# Shaping an antibody Fv against a bacterial metallothionein

This site on a bacterial metallothionein poses a mixed chemical problem. Hydrophobic side chains sit among charged residues and exposed backbone groups, so a binder has to cover the greasy parts while finding partners for the polar groups it takes away from water. All structures and outcomes here are computed predictions, and none comes from an assay.

Target sequence: MEIQLKSEITCPNCGNKKVEEMPTNACQFFYECENCKAVLKPNEGDCCVYCSYGTVPCPPIQQNKSCC

Starting Fv: VH: EVQLVQSGAEVKKPGASVKVSCKASGYDITYYFHHWVRQAPGQGLEWIGGILAGLGKTYYRRKFQGRVTMTADTSTSTVYMELSSLRSEDTAVYYCARGRDDSPVVFSGLAYWGQGTLVTVSS VL: DVQVTQSPSSLSASVGDRVTITCRSSQSLEGYNGINYLSWYLHKPGKAPQLLIYDASNRASGVPDRFSGSGSGTDFTLTISSLQPEDFATYYCLQTLSNSYTFGQGTKVEIK

H: and L: mark the binder's heavy and light chains, and residues without a prefix belong to the target. Numbering is sequential along each chain and follows no antibody scheme.

At the start, CDR-H2 covers Phe30 and Val39 and pairs with Glu32. CDR-H3 makes backbone hydrogen bonds with Val39 and Lys41, while CDR-L1 lies along the stretch from Pro12 to Gly15. Each round is compared with the running best, and its swaps carry forward only if they improve on it.

## Round 1: L:Tyr37Lys

Predicted binding is about the same, so the starting design remains the running best. This CDR-L1 tyrosine only grazes Asn13, as does the lysine. Such a marginal contact seems to care little whether the side chain is aromatic or charged.

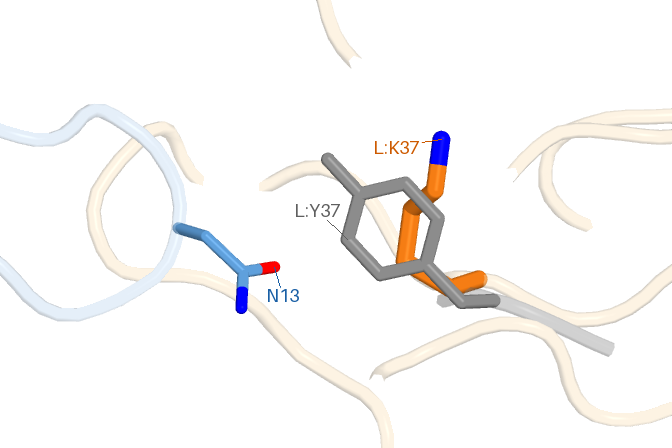
L:Tyr37Lys beside Asn13, with the old side chain in gray, the new one in orange and the target in blue. In every panel, a dashed line is a polar contact in that particular model; the text goes by what most predictions agree on, which may be fewer bonds.

## Round 2: L:Gly31Ala

This design is predicted to bind more tightly and becomes the running best. The CDR-L1 glycine brushes Pro12 and Asn13, whereas alanine rests against Asn13. Elsewhere, the backbone of H:Arg100 gains a hydrogen bond to Lys41, and that of L:Leu97 loses one to Asn13. The methyl group plausibly fills a small gap, and may also stiffen the loop.

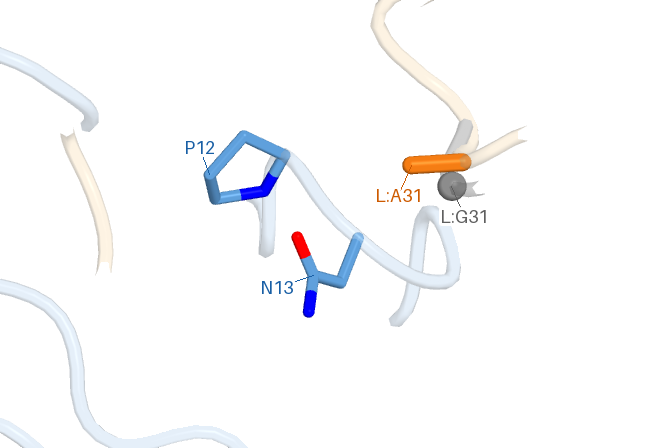
L:Gly31Ala with target residues Pro12 and Asn13.

## Round 3: H:Lys57Arg

The modelled interface neither improves nor deteriorates, and lysine stays. Both residues form a salt bridge from CDR-H2 to Glu32. Arginine offers more hydrogen-bond donors, but the positive charge the two share is apparently enough for this glutamate.

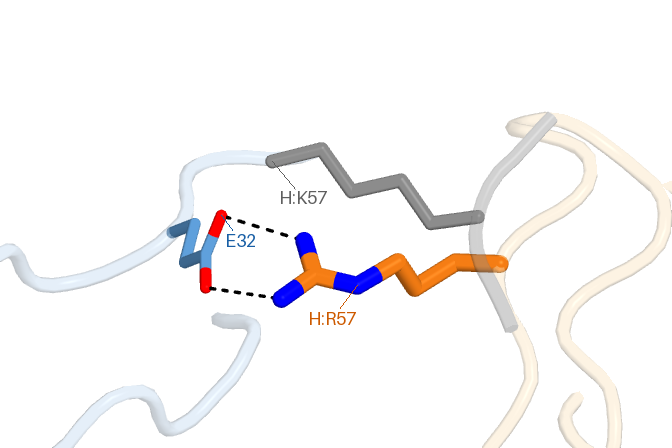
H:Lys57Arg and the target's Glu32.

## Round 4: H:Leu52Asp

The swap is predicted to impair binding severely and is dropped. This CDR-H2 leucine lies against Phe30 and Val39. With aspartate, the complex cannot be modelled with confidence, so its contacts are unknown. A likely cause is the cost of stripping water from a carboxylate beside hydrophobic groups that offer it no partner.

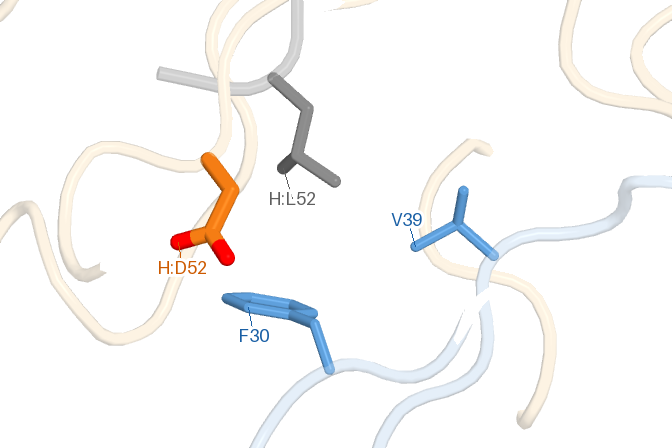
H:Leu52Asp with target residues Phe30 and Val39.

## Round 5: H:Ala53Thr + L:Ala31Thr

This variant is predicted to bind more weakly, and both alanines stay. H:Ala53 in CDR-H2 has no persistent target contact, while L:Ala31 sits against Asn13. No reliable structure emerges for the variant, so contacts cannot explain the loss. Threonine branches close to the backbone and might crowd either loop, but the two effects cannot be separated.

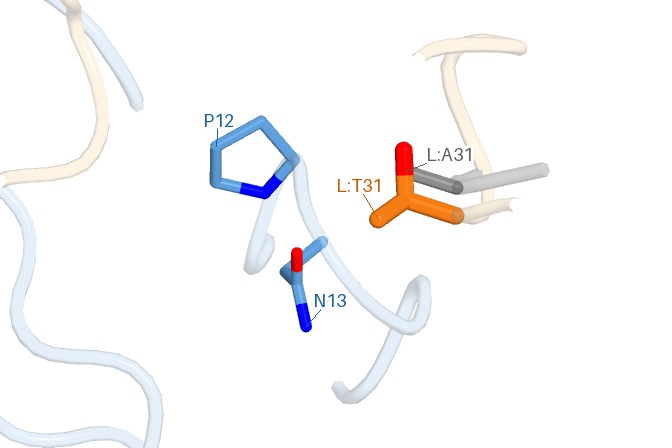
L:Ala31Thr with Pro12 and Asn13 of the target.

## Round 6: H:Lys57His + L:Ala31Asn

The modelled interface deteriorates, leaving the running best in place. L:Asn31 keeps the packing against Asn13 and adds a hydrogen bond to it. H:His57, however, hardly reaches Glu32, and the salt bridge is gone. CDR-H3 gains packing against Pro12, Asn13 and Lys41, while the H:Arg100 bond to Lys41 and the L:Tyr32 contact with Thr10 disappear.

Histidine is shorter than lysine and mostly neutral, so the lost charge pair is a reasonable suspect, although neither swap is tested alone.

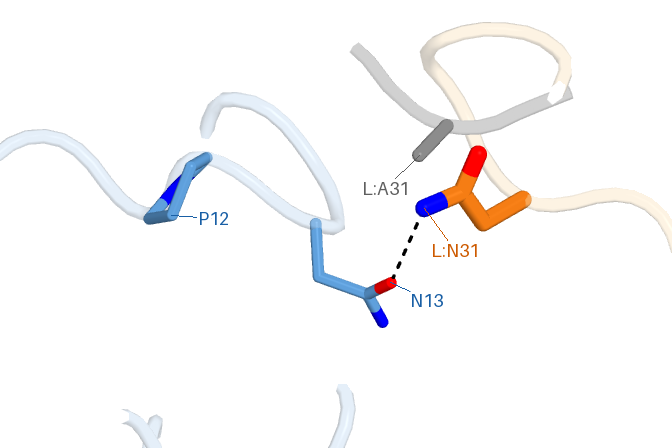
L:Ala31Asn near target residues Pro12 and Asn13.

## Round 7: L:Ala31Trp + L:Asn33Glu

Together these swaps are predicted to impair binding, and neither is kept. Tryptophan covers Asn13 and extends to Cys36. Glutamate makes no lasting contact, whereas L:Asn33 both packs against Pro12 and shares a backbone hydrogen bond with it. The intervening L:Tyr32 also loses its backbone bond with Pro12 and its contact with Thr10.

Either swap could be displacing CDR-L1. Side-chain changes can cost backbone bonds, because those bonds depend on the loop's shape.

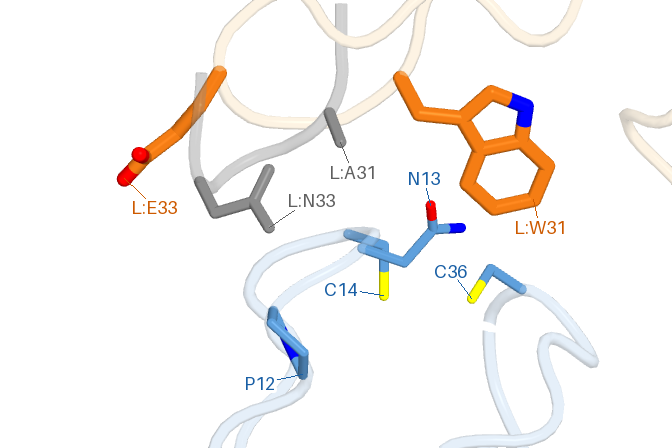
L:Ala31Trp + L:Asn33Glu with the target's Pro12, Asn13, Cys14 and Cys36.

## Round 8: H:Val105Thr + L:Glu30Arg + L:Tyr32Ala

The modelled interface improves, and all three swaps enter the running best. L:Ala32 gives up the tyrosine's packing against Thr10 and Gly15, yet keeps the Cys14 contact and the backbone bonds with Pro12 and Asn13. H:Thr105, like valine, skims Ala38 through Lys41, and now Asn13 too. Neither L:Glu30 nor L:Arg30 holds a target contact.

Nearby, the H:Ser103 backbone bonds to Lys41 as H:Arg100 lets go, H:Pro104 meets Pro12, and L:Tyr37 settles against Asn13. H:Leu52 loses touch with Val39. No single swap can take the credit, but the tyrosine ring appears dispensable in this combination, where the backbone pairing survives.

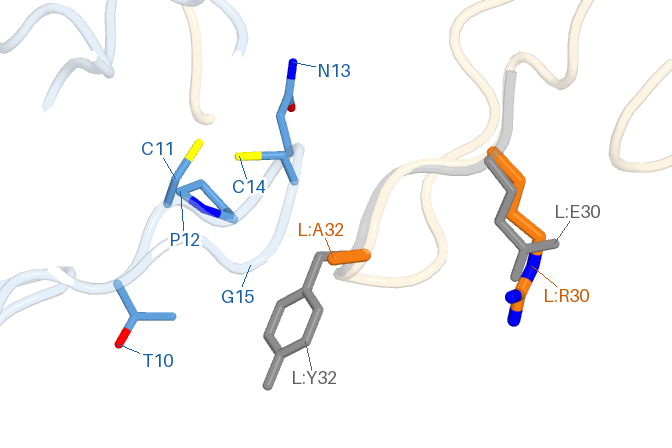
L:Tyr32Ala + L:Glu30Arg beside the target stretch from Thr10 to Gly15.

## Round 9: L:Leu97His

Predicted binding holds roughly level, so the swap is set aside. In the running best, this CDR-L3 leucine again has a backbone hydrogen bond to Asn13, which histidine only brushes. H:Leu52 regains Val39 while H:Phe107 loses it, and the bonds from H:Ser103 to Lys41 and L:Ala32 to Pro12 drop out. The contacts do not explain why these losses cost so little.

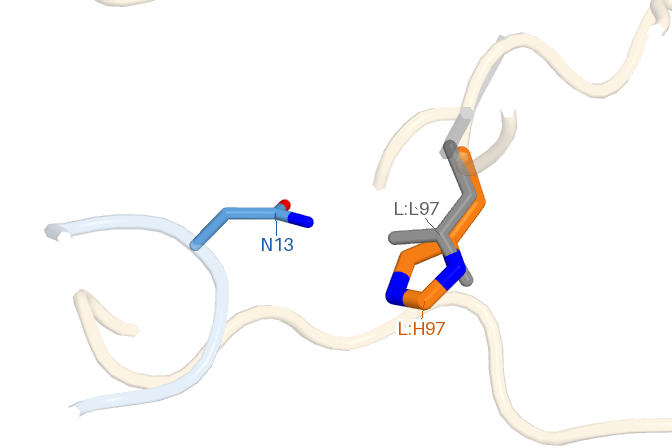
L:Leu97His and the target's Asn13.

## Round 10: L:Tyr37Lys + L:Leu97Thr

The pair is predicted to improve binding and is carried forward. L:Tyr37 packs against Asn13 and hydrogen-bonds to it, and the L:Leu97 backbone bonds to it as well. Neither replacement keeps a steady hold on the target. Meanwhile, Val39 gains H:Leu52 as a partner and loses H:Phe107.

These changes offer no clear reason for the gain. L:Tyr37Lys alone is neutral in round 1, but the surrounding design has since changed, so that result does not isolate the threonine's contribution.

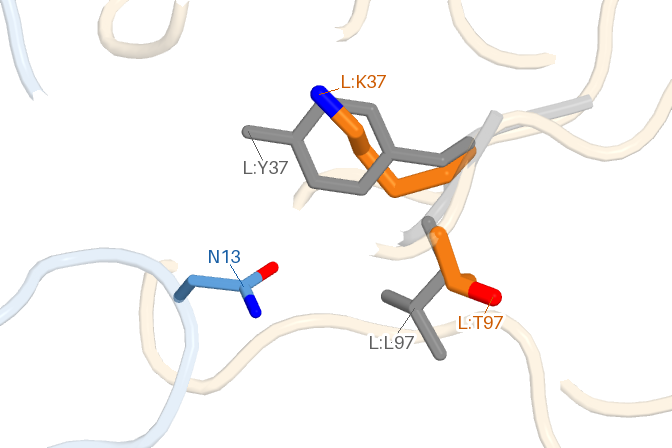
L:Tyr37Lys + L:Leu97Thr with target residue Asn13.

## Round 11: H:Thr30Ile + H:Phe33Leu

The resulting Fv is predicted to bind more tightly and takes over as the running best. Both positions are in CDR-H1. Isoleucine grazes the target's Phe30 just as threonine does, and neither H:Phe33 nor H:Leu33 engages the target consistently. Better packing within the antibody is one possibility, but the interface contacts leave the gain unexplained.

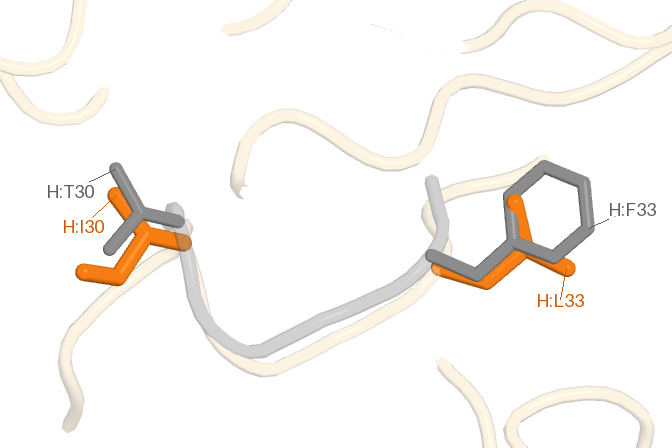
H:Thr30Ile + H:Phe33Leu, with no target residue near enough to draw.

## Round 12: L:Tyr101Phe

There is essentially no change in predicted binding, and tyrosine is retained. Neither ring at this CDR-L3 position makes a stable target contact. The swap removes only a hydroxyl group, which seems to contribute little here.

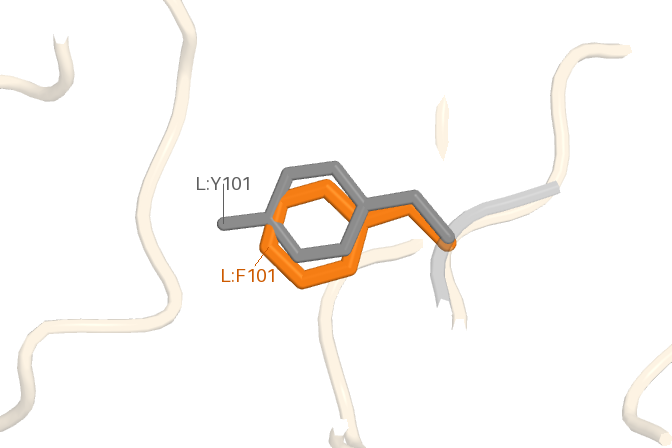
L:Tyr101Phe, with no target residue within drawing range.

## Round 13: H:Thr105Ser + H:Val106Tyr

This design is predicted to bind far more weakly and is discarded. H:Val106 does two jobs in CDR-H3, packing against Phe30 and Val39 and pairing its backbone with that of Val39. Tyrosine touches Val39 and Leu40 but loses both Phe30 and the backbone bond. Serine also settles against Leu40, while H:Pro104 loses its packing against Pro12 and Tyr53.

The large ring probably cannot fit where valine does and shifts the loop, though the serine may share the blame.

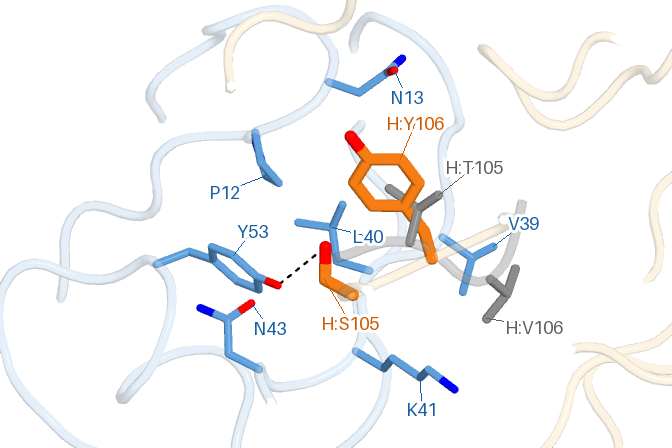
H:Val106Tyr + H:Thr105Ser among target residues including Pro12, Val39, Leu40, Lys41 and Tyr53.

## Round 14: H:Tyr32Phe

The modelled interface is about as good as before, and the running best stands. This CDR-H1 tyrosine has no regular target contact, and phenylalanine only just reaches Lys41. So faint a touch presumably adds little.

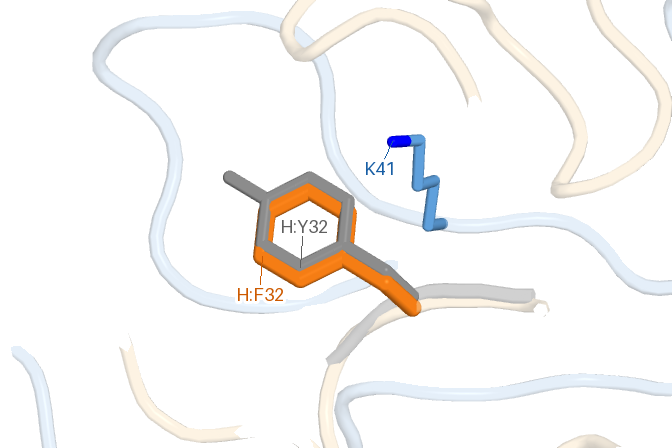
H:Tyr32Phe and the target's Lys41.

## Round 15: L:Asn99Ser

Binding is predicted to stay much the same, so asparagine remains. In the starting design, this CDR-L3 residue hydrogen-bonds to the backbone of Lys37, but that bond is already absent from the running best. Serine makes no firm contact either, so there seems little to lose by shortening the side chain.

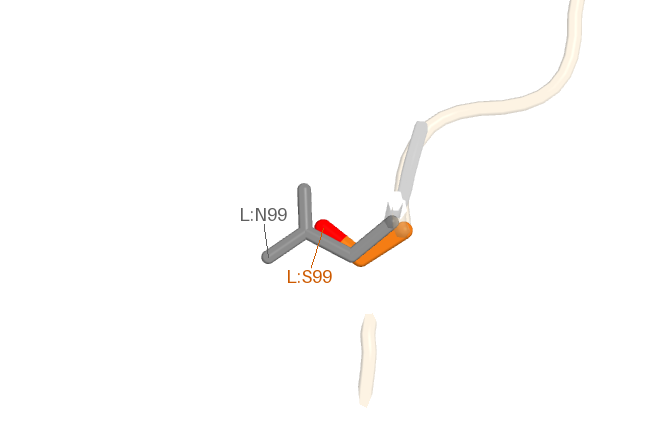
L:Asn99Ser, with no target residue close enough to appear.

## Round 16: H:Ile30Trp

The swap has no appreciable effect on predicted binding and is not adopted. Isoleucine grazes the target's Phe30, while tryptophan lies against both Phe29 and Phe30. Aromatic contact suits that surface chemically, but its benefit may be offset by the cost of positioning a bulky ring.

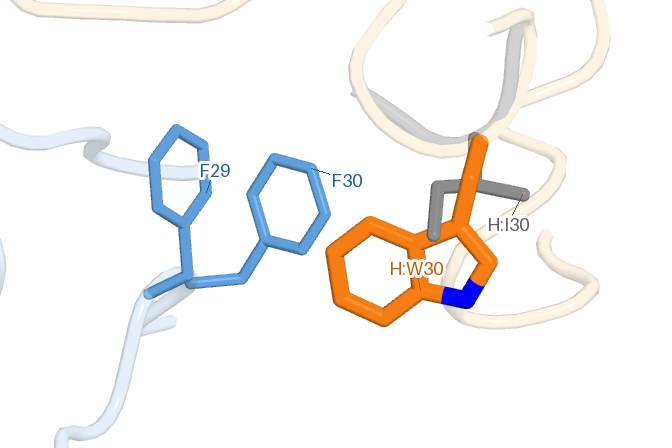
H:Ile30Trp with target residues Phe29 and Phe30.

## Round 17: H:Leu55Ile + H:Ser103Gly + L:Ser98Thr

The modelled interface deteriorates sharply, and none of the swaps is kept. Isoleucine preserves the CDR-H2 leucine's contact with Phe30, and neither L:Ser98 nor L:Thr98 in CDR-L3 steadily touches the target. In CDR-H3, glycine loses the serine's backbone hydrogen bond to Lys41. H:Phe107 gains contact with Lys37, and H:Asp102 no longer sits close to the like-charged Glu44, but neither change rescues the design.

Glycine may loosen the loop, or isoleucine's branching may fit less well. With three swaps at once, the cause remains open.

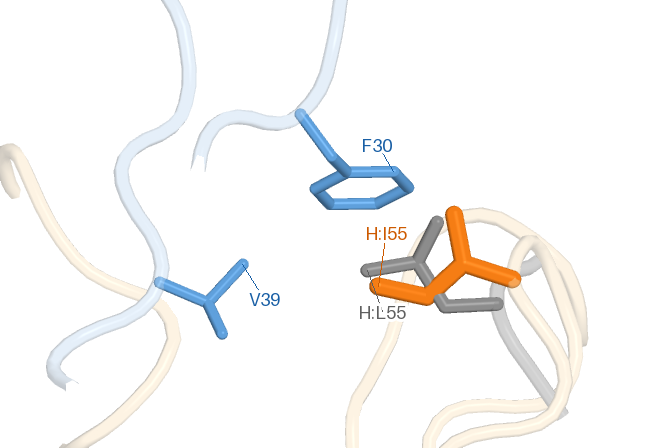
H:Leu55Ile with the target's Phe30 and Val39.

## Round 18: H:Gly54Val

The valine variant is predicted to bind more weakly, so glycine stays. Valine presses against Phe30, which this CDR-H2 glycine only skims, but H:Leu52 loses its own contact with that ring. H:Tyr31 shifts from Phe29 to Phe30, while H:Leu55 gains packing against Val39 and H:Lys57 against Glu32. The added bulk seems to rearrange an already well-fitted patch.

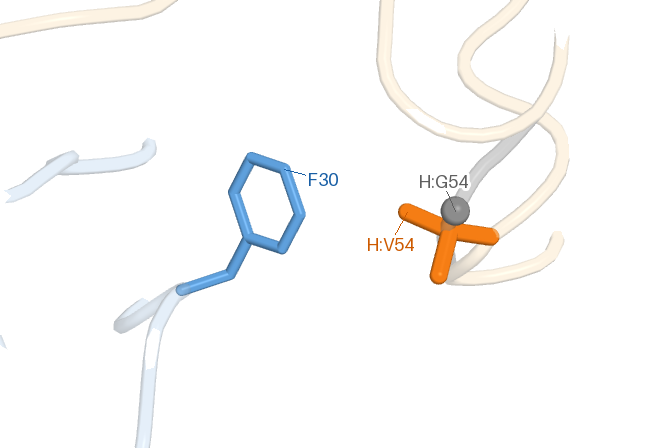
H:Gly54Val beside target residue Phe30.

## The overall best and what this target wants

The best design is the one from round 11, which is predicted to bind far more tightly than the start. It carries H:Thr30Ile + H:Phe33Leu + H:Val105Thr + L:Glu30Arg + L:Gly31Ala + L:Tyr32Ala + L:Tyr37Lys + L:Leu97Thr.

Final Fv: VH: EVQLVQSGAEVKKPGASVKVSCKASGYDIIYYLHHWVRQAPGQGLEWIGGILAGLGKTYYRRKFQGRVTMTADTSTSTVYMELSSLRSEDTAVYYCARGRDDSPTVFSGLAYWGQGTLVTVSS VL: DVQVTQSPSSLSASVGDRVTITCRSSQSLRAANGINKLSWYLHKPGKAPQLLIYDASNRASGVPDRFSGSGSGTDFTLTISSLQPEDFATYYCLQTTSNSYTFGQGTKVEIK

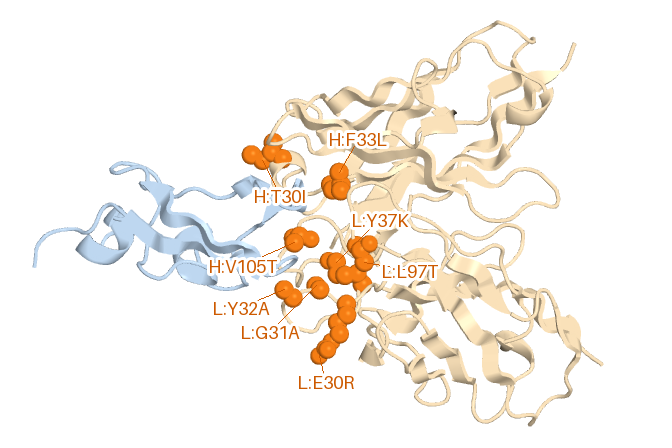
The final complex, with the target in pale blue, the binder in pale orange and side chains that differ from the start as orange spheres.

The predictions favor medium-sized aliphatic side chains over the Phe30 and Val39 patch, supplied by H:Leu52, H:Leu55 and H:Val106. Aromatic residues flank them, with H:Tyr31 on Phe29 and H:Phe107 on Ala38. Opposite Glu32 they favor a positive charge, and arginine serves about as well as H:Lys57.

Most polar recognition in the model runs through the backbone. H:Asp101, H:Ser103 and H:Pro104 bond to Lys41, H:Pro104 also to Tyr53, and H:Val106 to Val39. L:Ala32 and L:Asn33 pair with the loop at Pro12 and Asn13. Small side chains suffice beside that loop, where L:Gly31Ala gives the only predicted gain traceable to a single swap.

The predictions argue against an acidic residue in place of H:Leu52 and against bulk at H:Gly54. Less directly, since the evidence comes from combined swaps, they also disfavor enlarging H:Val106 or L:Ala31, giving up the Glu32 salt bridge, and disturbing the backbone pairing of CDR-H3 or CDR-L1. Overall, they favor preserving this close fit over adding contacts with larger side chains.